Interviewer: The target is a polymerase nucleotidyl transferase domain-containing protein from the TACK group, possibly just one domain of it.

Target sequence: MSFPREDLAIEIQTWKLRELLKWRDYLEILVEAVKTVFGEGAEVYVFGSAVEGKLTVDSDVDIAIVLEGPPRAFWEKSRLLSRLWKVMEEKGVPWWYPFEIDLLTKEELSLLEGAKLVRVL

Starting nanobody, numbered sequentially along the chain: QVQLVESGGGLVQAGDSLRVSCAGSGFDFRRALLGWFRQAPGKEREFVASIFGRSVTNYADSVRGRFTISRDNAESMMYLQMNSLKPEDTAVYYCAAVEDFDDLDPEEEGYDYWGQGTQVTVSS

In silico complex, binder last:
């Protein structure tokens, strides 16, 4: 027995939304990975549609990680973000999970003015 | 199968703007370090810009302030907005991607995947 194509597409979209709605569970893993990669001084904020209760199947979960000290060089930020994802995946975050992560200084955090920010670390 | 496909090249006048695009598929676009390179006739291919994540960017000195790299992970697209174009910007523009870049200098040609290029010609 085969599914009609429209039924399969609906089933896939339903599954994607279900995984997206688990974002708080995956966020707990992200927070632990941040501690592993960045140490105790990092702050973590969630913003965007997840905290506004407006998630759709195409939504991202927007994350700002605020680091102490001066702005970091491009290559350092890139390696830190890559390492963060490796640690998250080892701890069970799906590789395709739509976290969108910015590494910011406290000054750069002000660029999110107008956004609802929820601090989680 | 990994694919990178550039588009949006063309012939423009000095001082004009142009936006080139790169469509990516077959790899984890969100986790990739993405870059633009260019090659003028008779010259070696050179770094133009790179981006990791949403906003971690780097530019060659020759284009800093004129070019802007960006990406749209939902559409698996990377863009290069080129303003104040000069005849010296005439080249084939290539997009490139790499997923494991712990040892890669983003200004070097150690990227794993490359597009076929799009021609940008800037007349004086």
């Amino acid at each position: 027995m085969s599914f009609p194509r429209e039924d399969l597409a609906i089933e896939i979209q339903t599954w994607k939304l279900r995984e997206l709605l688990k974002w708080r569970d995956y966020l707990e893993i992200l927070v632990e990975a941040v501690k592993t990669v960045f140490g105790e001084g990092a702050e973590v904020y969630v913003f965007g549609s997840a905290v506004e209760g407006k998630l759709t199947v195409d939504s991202d979960v927007d994350i700002a990680i605020v680091l102490e000290g001066p702005p970091r060089a491009f290559w350092e930020k890139s390696r830190l973000l890559s390492r963060l994802w490796k640690v998250m995946e080892e701890k069970g975050v799906p590789w395709w999970y739509p976290f969108e992560i910015d590494l910011l200084t406290k000054e750069e955090l002000s660029l999110l003015e107008g956004a609802k920010l929820v601090r989680v670390l | 199968q990994v694919q990178l496909v550039e588009s949006g090249g063309g012939l423009v006048q000095a001082g004009d703007s142009l936006r080139v695009s790169c469509a990516g598929s077959g790899f984890d676009f969100r986790r990739a370090l993405l870059g633009w390179f260019r090659q003028a006739p008779g010259k070696e291919r050179e770094f133009v810009a790179s981006i990791f994540g949403r906003s971690v960017t780097n530019y060659a000195d020759s284009v800093r302030g004129r070019f802007t790299i960006s990406r749209d992970n939902a559409e698996s697209m990377m863009y290069l907005q080129m303003n104040s174009l000069k005849p010296e910007d005439t080249a084939v523009y290539y997009c490139a991607a790499v997923e494991d870049f712990d040892d890669l200098d983003p200004e070097e040609e150690g990227y794993d995947y490359w597009g076929q290029g799009t021609q940008v010609t800037v007349s004086s």

Designer: All structures and outcomes here are computational predictions, judged at the binding interface rather than measured.

Interviewer: What happens with valine in place of the binder's Arg31 and leucine in place of its Thr57?

Designer: That variant scores far below the starting design, which remains our reference. Arg31, in CDR1, lies against the target's Trp85 and hydrogen-bonds to the backbone of Trp95, while Thr57, in CDR2, only grazes the target's Phe74. The variant has no reliable predicted pose, so I can't describe new contacts or apportion blame.

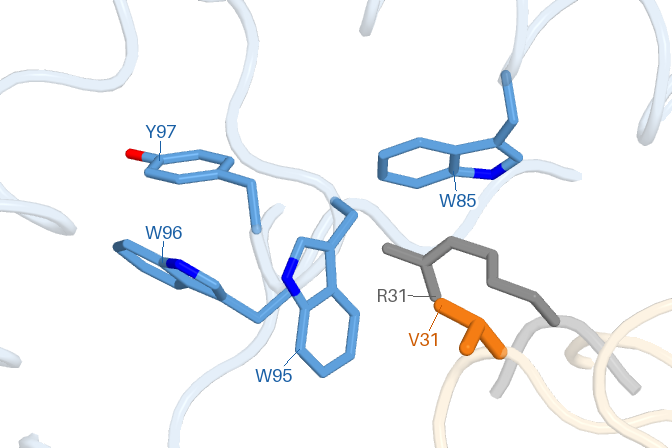
Valine in place of binder Arg31 near target Trp85, Trp95, Trp96 and Tyr97, with the old side chain gray, the new one orange and target residues blue. In every panel, a dashed line is a polar contact in that particular model; only those that persist from model to model count as bonds in the text.

Interviewer: And phenylalanine in place of Arg31, alone?

Designer: It also scores far below the reference. An aromatic ring might seem suited to the target's tryptophans, but no dependable pose emerges. Perhaps the rigid ring fits poorly where arginine can bend.

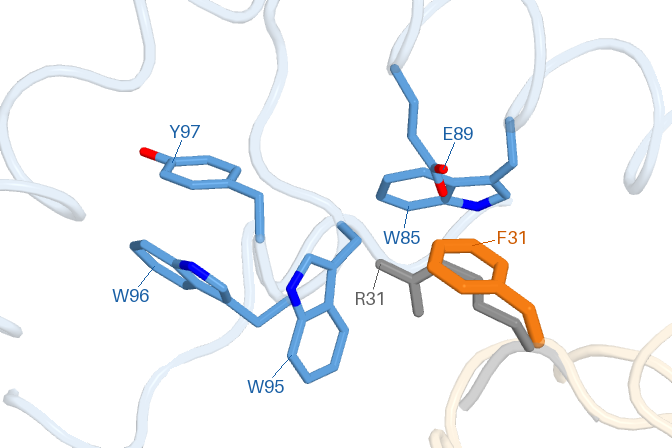
Phenylalanine in place of binder Arg31, overlaid on the earlier pose, with target Trp85, Glu89, Trp95, Trp96 and Tyr97.

Interviewer: What about isoleucine in place of Arg31, with glutamate in place of the binder's Asp102?

Designer: Far below the reference again. That CDR3 aspartate forms a salt bridge with the target's Lys86, and its backbone hydrogen-bonds to Arg79. Glutamate keeps the charge but lengthens the side chain, while isoleucine removes the polar tip at 31. The binder's placement becomes uncertain, and either swap could be responsible.

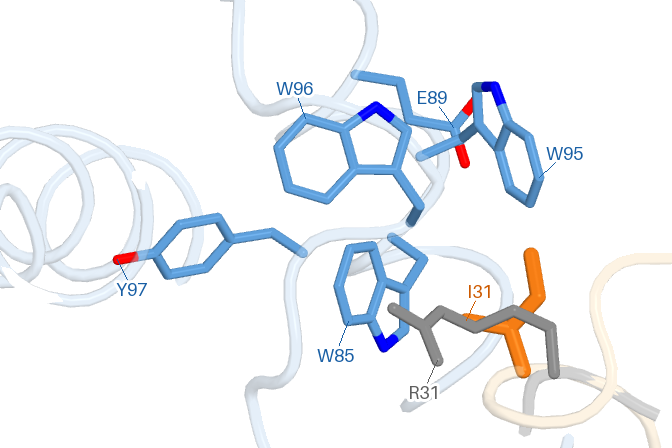
Isoleucine in place of binder Arg31, with target Trp85, Glu89, Trp95, Trp96 and Tyr97.

Interviewer: How does proline in place of the binder's Asp102 fare?

Designer: It scores below the reference, with no trustworthy pose. Proline can't form the salt bridge to the target's Lys86, and it constrains a backbone that bonds to the target's Arg79. Either effect might matter.

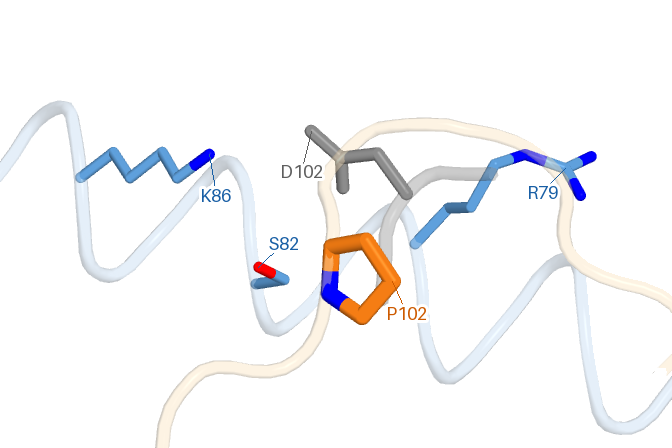
Proline in place of binder Asp102, with target Arg79, Ser82 and Lys86.

Interviewer: Take glutamate in place of the binder's Asp28.

Designer: This one scores far above the reference and replaces it. Both residues rest on the target's Trp95 from CDR1, and the binder's Arg31 actually loses its hydrogen bond to that tryptophan's backbone. In the new model, though, Arg31 pairs with the target's Glu89, and the binder's Arg30 with the target's Asp60 and Glu100. The extra methylene may let the loop settle differently, but the contact at 28 alone doesn't explain the gain.

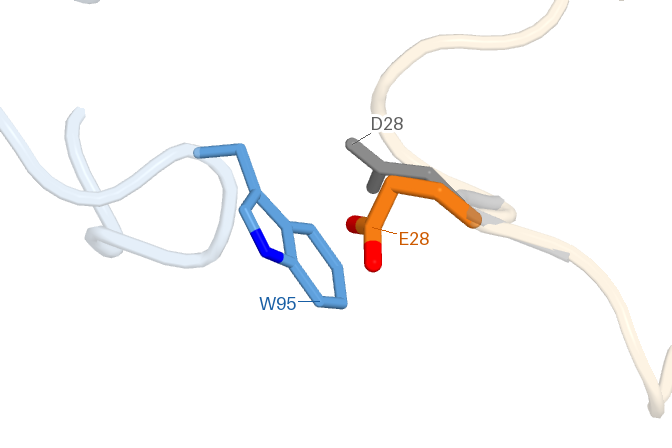
Glutamate in place of binder Asp28, beside target Trp95.

Interviewer: From there, what about methionine in place of Glu28 and serine in place of the binder's Phe101?

Designer: The pair scores far below the new reference. Methionine still lies on the target's Trp95. Phe101, in CDR3, covers the target's Trp75, Ser78 and Ser82, whereas serine just brushes Ser82. The binder's Asp102 gains a hydrogen bond to that same Ser82. I suspect the lost aromatic surface, though removing the charge at 28 could contribute.

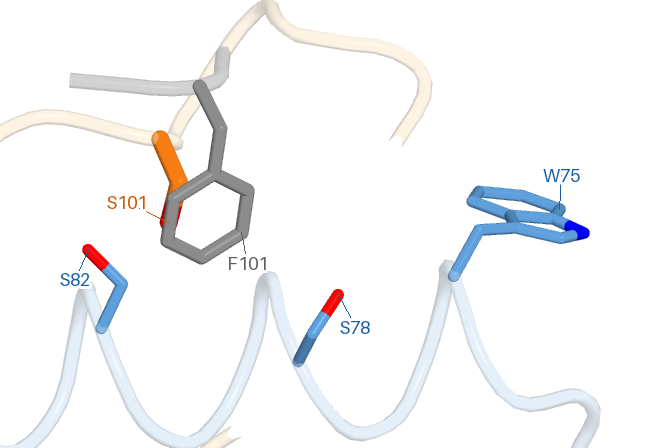
Serine in place of binder Phe101, with target Trp75, Ser78 and Ser82.

Interviewer: And isoleucine in place of the binder's Leu33, with alanine in place of its Val56?

Designer: That scores below the reference. Isoleucine, in CDR1, keeps the target's Phe74 and adds Trp75 and Ser78. Alanine, in CDR2, keeps Phe74 but no longer reaches Lys77. Other contacts appear, including the binder's Tyr111 on the target's Trp75, but the binder's Arg54 loses its salt bridge to the target's Asp102 and its hydrogen bond to the Glu100 backbone. The added packing apparently doesn't make up for those losses.

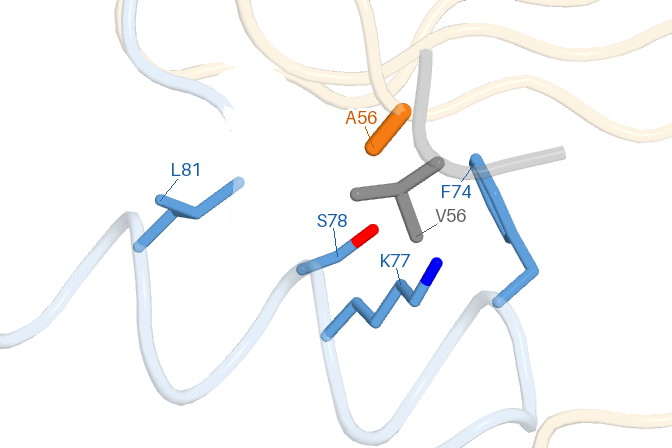
Alanine in place of binder Val56, with target Phe74, Lys77, Ser78 and Leu81.

Interviewer: What does isoleucine in place of the binder's Arg30 do?

Designer: It scores far below the reference. Arg30 reaches from CDR1 to the target's Asp60 and Glu100 and lies against Pro98. Isoleucine, short and uncharged, sits on Trp95 instead. The binder's Arg54 also shifts to the target's Asp60, giving up its bonds to Asp62, Asp102 and the Glu100 backbone. This acidic patch seems to need both arginines.

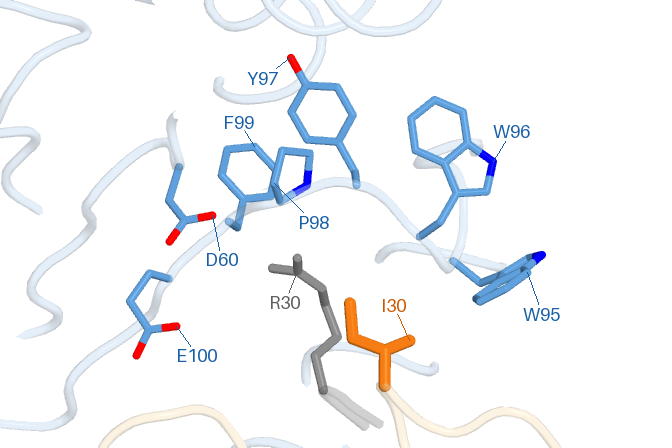
Isoleucine in place of binder Arg30, with target Asp60 and the stretch from Trp95 to Glu100.

Interviewer: Consider tryptophan in place of the binder's Asn58 and isoleucine in place of its Pro106.

Designer: Together they score far below the reference. Asn58 in CDR2 and Pro106 in CDR3 both meet the target's Phe74, and the proline also touches Trp75. Larger side chains could crowd that site, or losing proline could loosen CDR3, but the modelled pose is too uncertain to tell.

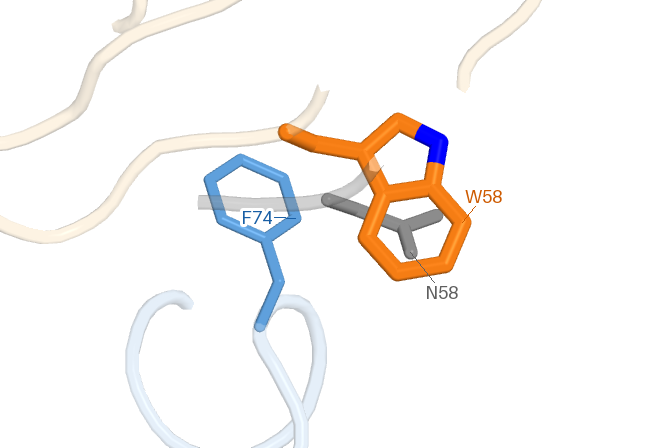
Tryptophan in place of binder Asn58, beside target Phe74.

Interviewer: And glutamate in place of the binder's Leu33?

Designer: The score is far below the reference's, and no convincing pose is found. Leucine offers the target's Phe74 a hydrophobic partner. Burying a carboxylate against that ring would probably cost water contacts with little in return.

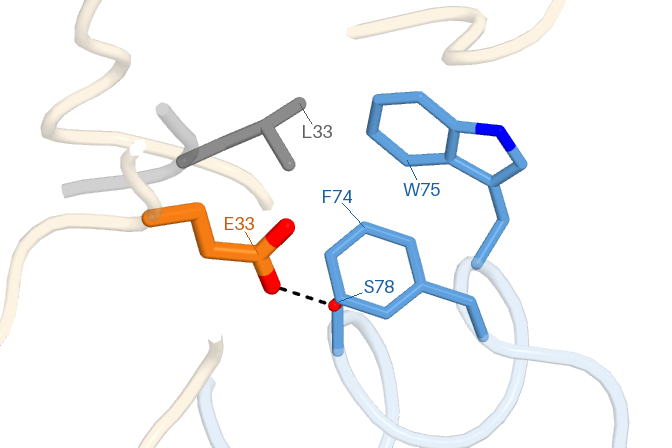
Glutamate in place of binder Leu33, with target Phe74, Trp75 and Ser78.

Interviewer: How about arginine in place of the binder's Thr57?

Designer: It scores below the reference. Both side chains only skim the target's Phe74, and arginine finds no salt bridge. The contacts don't account for the drop.

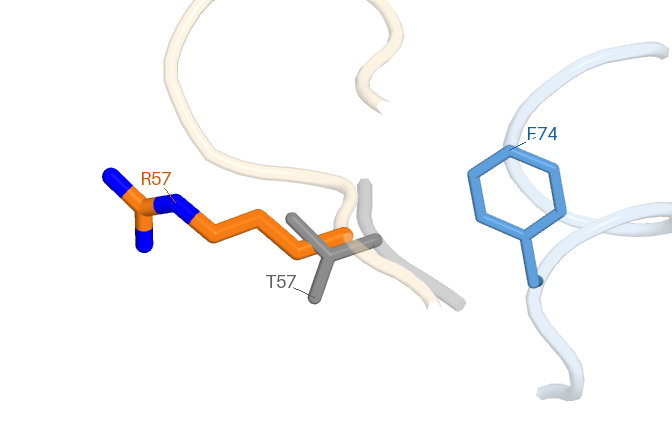
Arginine in place of binder Thr57, near target Phe74.

Interviewer: What of aspartate in place of the binder's Glu28, with glutamine in place of its Arg30?

Designer: This variant scores far below the reference. Aspartate makes no consistent target contact, and glutamine lies on the target's Trp95 without arginine's salt bridges. The binder's Arg31 leaves Trp85, and its Arg54 again trades the target's Asp62 and Glu100 backbone for Asp60. That echoes isoleucine at 30 and suggests the charge matters, although the variant also undoes the helpful swap at 28.

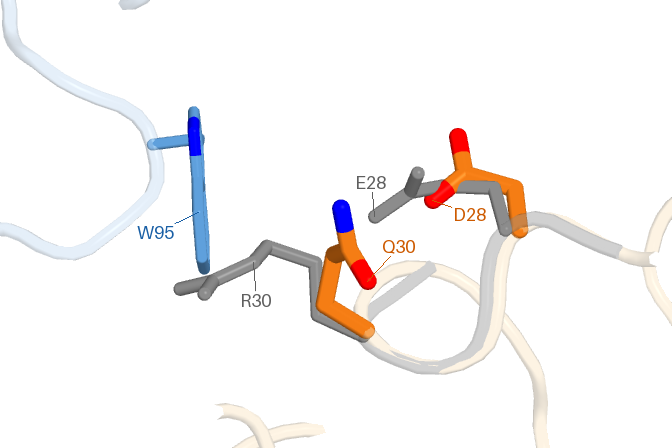
Glutamine in place of binder Arg30 and aspartate in place of Glu28 near target Trp95, with the old binder overlaid on the new pose.

Interviewer: And proline in place of the binder's Phe52?

Designer: It scores far below the reference. This CDR2 ring lies across Ser78, Leu81 and Ser82 on a target helix. Proline offers much less surface and may distort the loop, which could be why no clear pose forms.

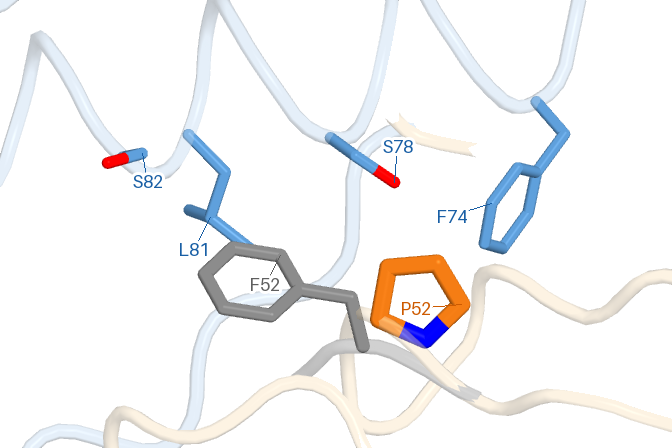
Proline in place of binder Phe52, overlaid on the earlier pose, with target Phe74, Ser78, Leu81 and Ser82.

Interviewer: What about glycine in place of the binder's Arg31 and isoleucine in place of its Leu104?

Designer: They score far below the reference, leaving the pose unresolved. Glycine has no side chain for the target's Trp85 or Glu89, and it makes the loop more flexible. Leu104, in CDR3, hardly reaches the target's Trp75, so I lean toward glycine as the cause, without being able to separate them.

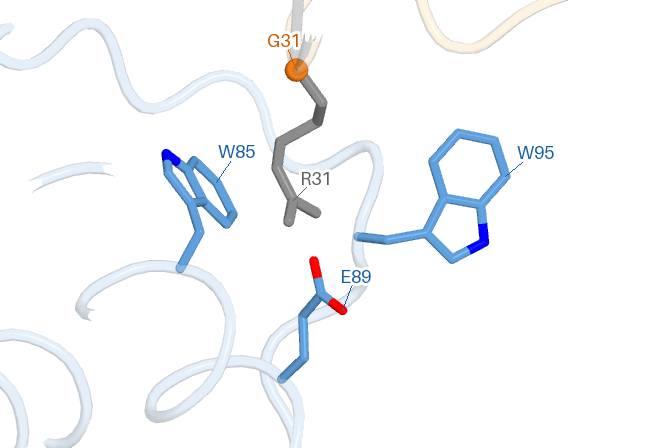
Glycine in place of binder Arg31, overlaid on the earlier pose, with target Trp85, Glu89 and Trp95.

Interviewer: And threonine in place of the binder's Arg31, with valine in place of its Thr57?

Designer: That scores above the reference, and both swaps are carried forward. Threonine keeps the contact with the target's Trp85 but gives up the Glu89 salt bridge, while valine still only grazes Phe74. The binder's Arg30 gains a hydrogen bond to the target's Trp96 backbone and packing against Tyr97. That may outweigh the binder's Glu28 now sitting near the like-charged Glu89. So arginine isn't essential at 31, and a small polar residue may suit it. But neither swap is isolated, and the valine, phenylalanine and isoleucine variants at 31 had Asp28, so they aren't direct comparisons.

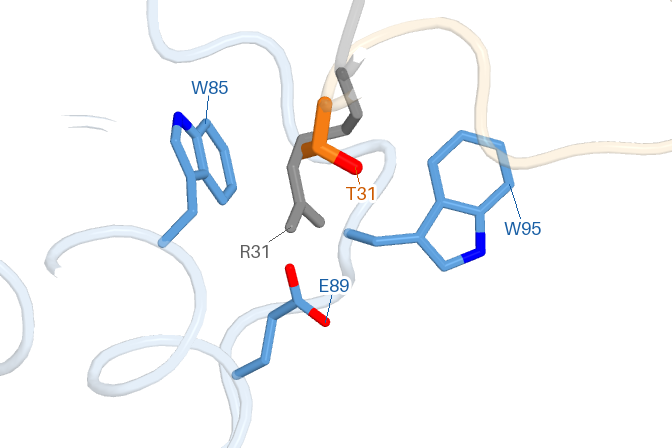
Threonine in place of binder Arg31, with target Trp85, Glu89 and Trp95.

Interviewer: What happens with leucine in place of the binder's Ile51 and glutamate in place of its Phe52?

Designer: The result scores far below the updated reference, with no credible pose. Ile51 has only marginal contact with the target's Phe74. Glutamate replaces the ring covering the target's Ser78, Leu81 and Ser82 with a charge, which seems the likelier problem, since proline there also fares badly.

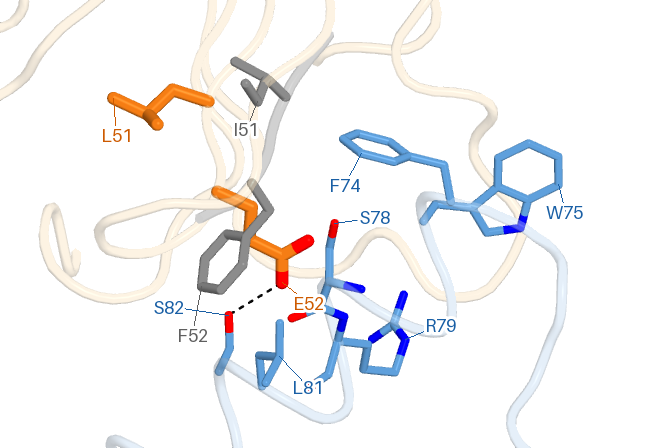
Glutamate in place of binder Phe52 and leucine in place of Ile51, with target Phe74, Trp75, Ser78, Arg79, Leu81 and Ser82.

Interviewer: Which design is best overall?

Designer: The one carrying Glu28, Thr31 and Val57. It scores far above the start, and its predicted interface is moderately confident.

Final sequence: QVQLVESGGGLVQAGDSLRVSCAGSGFEFRTALLGWFRQAPGKEREFVASIFGRSVVNYADSVRGRFTISRDNAESMMYLQMNSLKPEDTAVYYCAAVEDFDDLDPEEEGYDYWGQGTQVTVSS

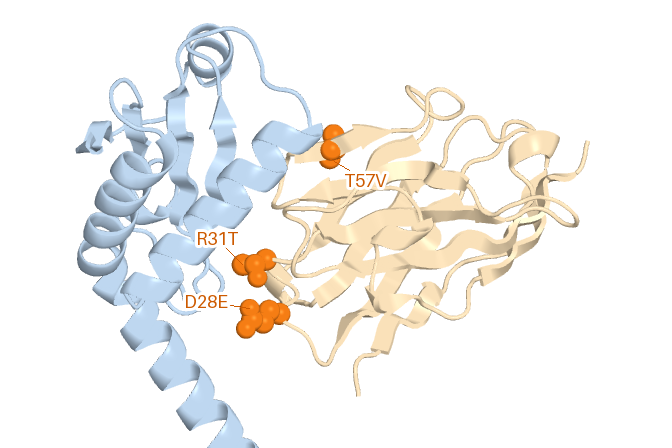
The final complex, with the target pale blue, the binder pale orange and side chains that differ from the start as orange spheres.

Interviewer: So what does this target want from a binder?

Designer: The predictions favor hydrophobic cover for its helical face. The binder's Phe52 and Phe101 lie over the target's Ser78 and Ser82, while the binder's Leu33, Val56, Asn58 and Pro106 surround the target's Phe74 and Trp75.

They also favor matched charges. The binder's Arg30 pairs with the target's Glu100, and its Arg54 with the target's Asp62 and Asp102. In CDR3, the binder's Asp100 pairs with the target's Lys86, and its Asp102 backbone bonds to Arg79. Beside the target's Trp95, glutamate is preferred to aspartate at binder position 28, and Thr31 works against Trp85, at least together with Val57.

They argue against removing the charge at binder position 30, putting acids at 33 or 52, proline at 52 or 102, or arginine at 57. With less certainty, since most evidence comes from paired swaps, they also discourage shrinking Phe101, enlarging 58 and 106 together, and using glycine or a purely hydrophobic side chain at 31.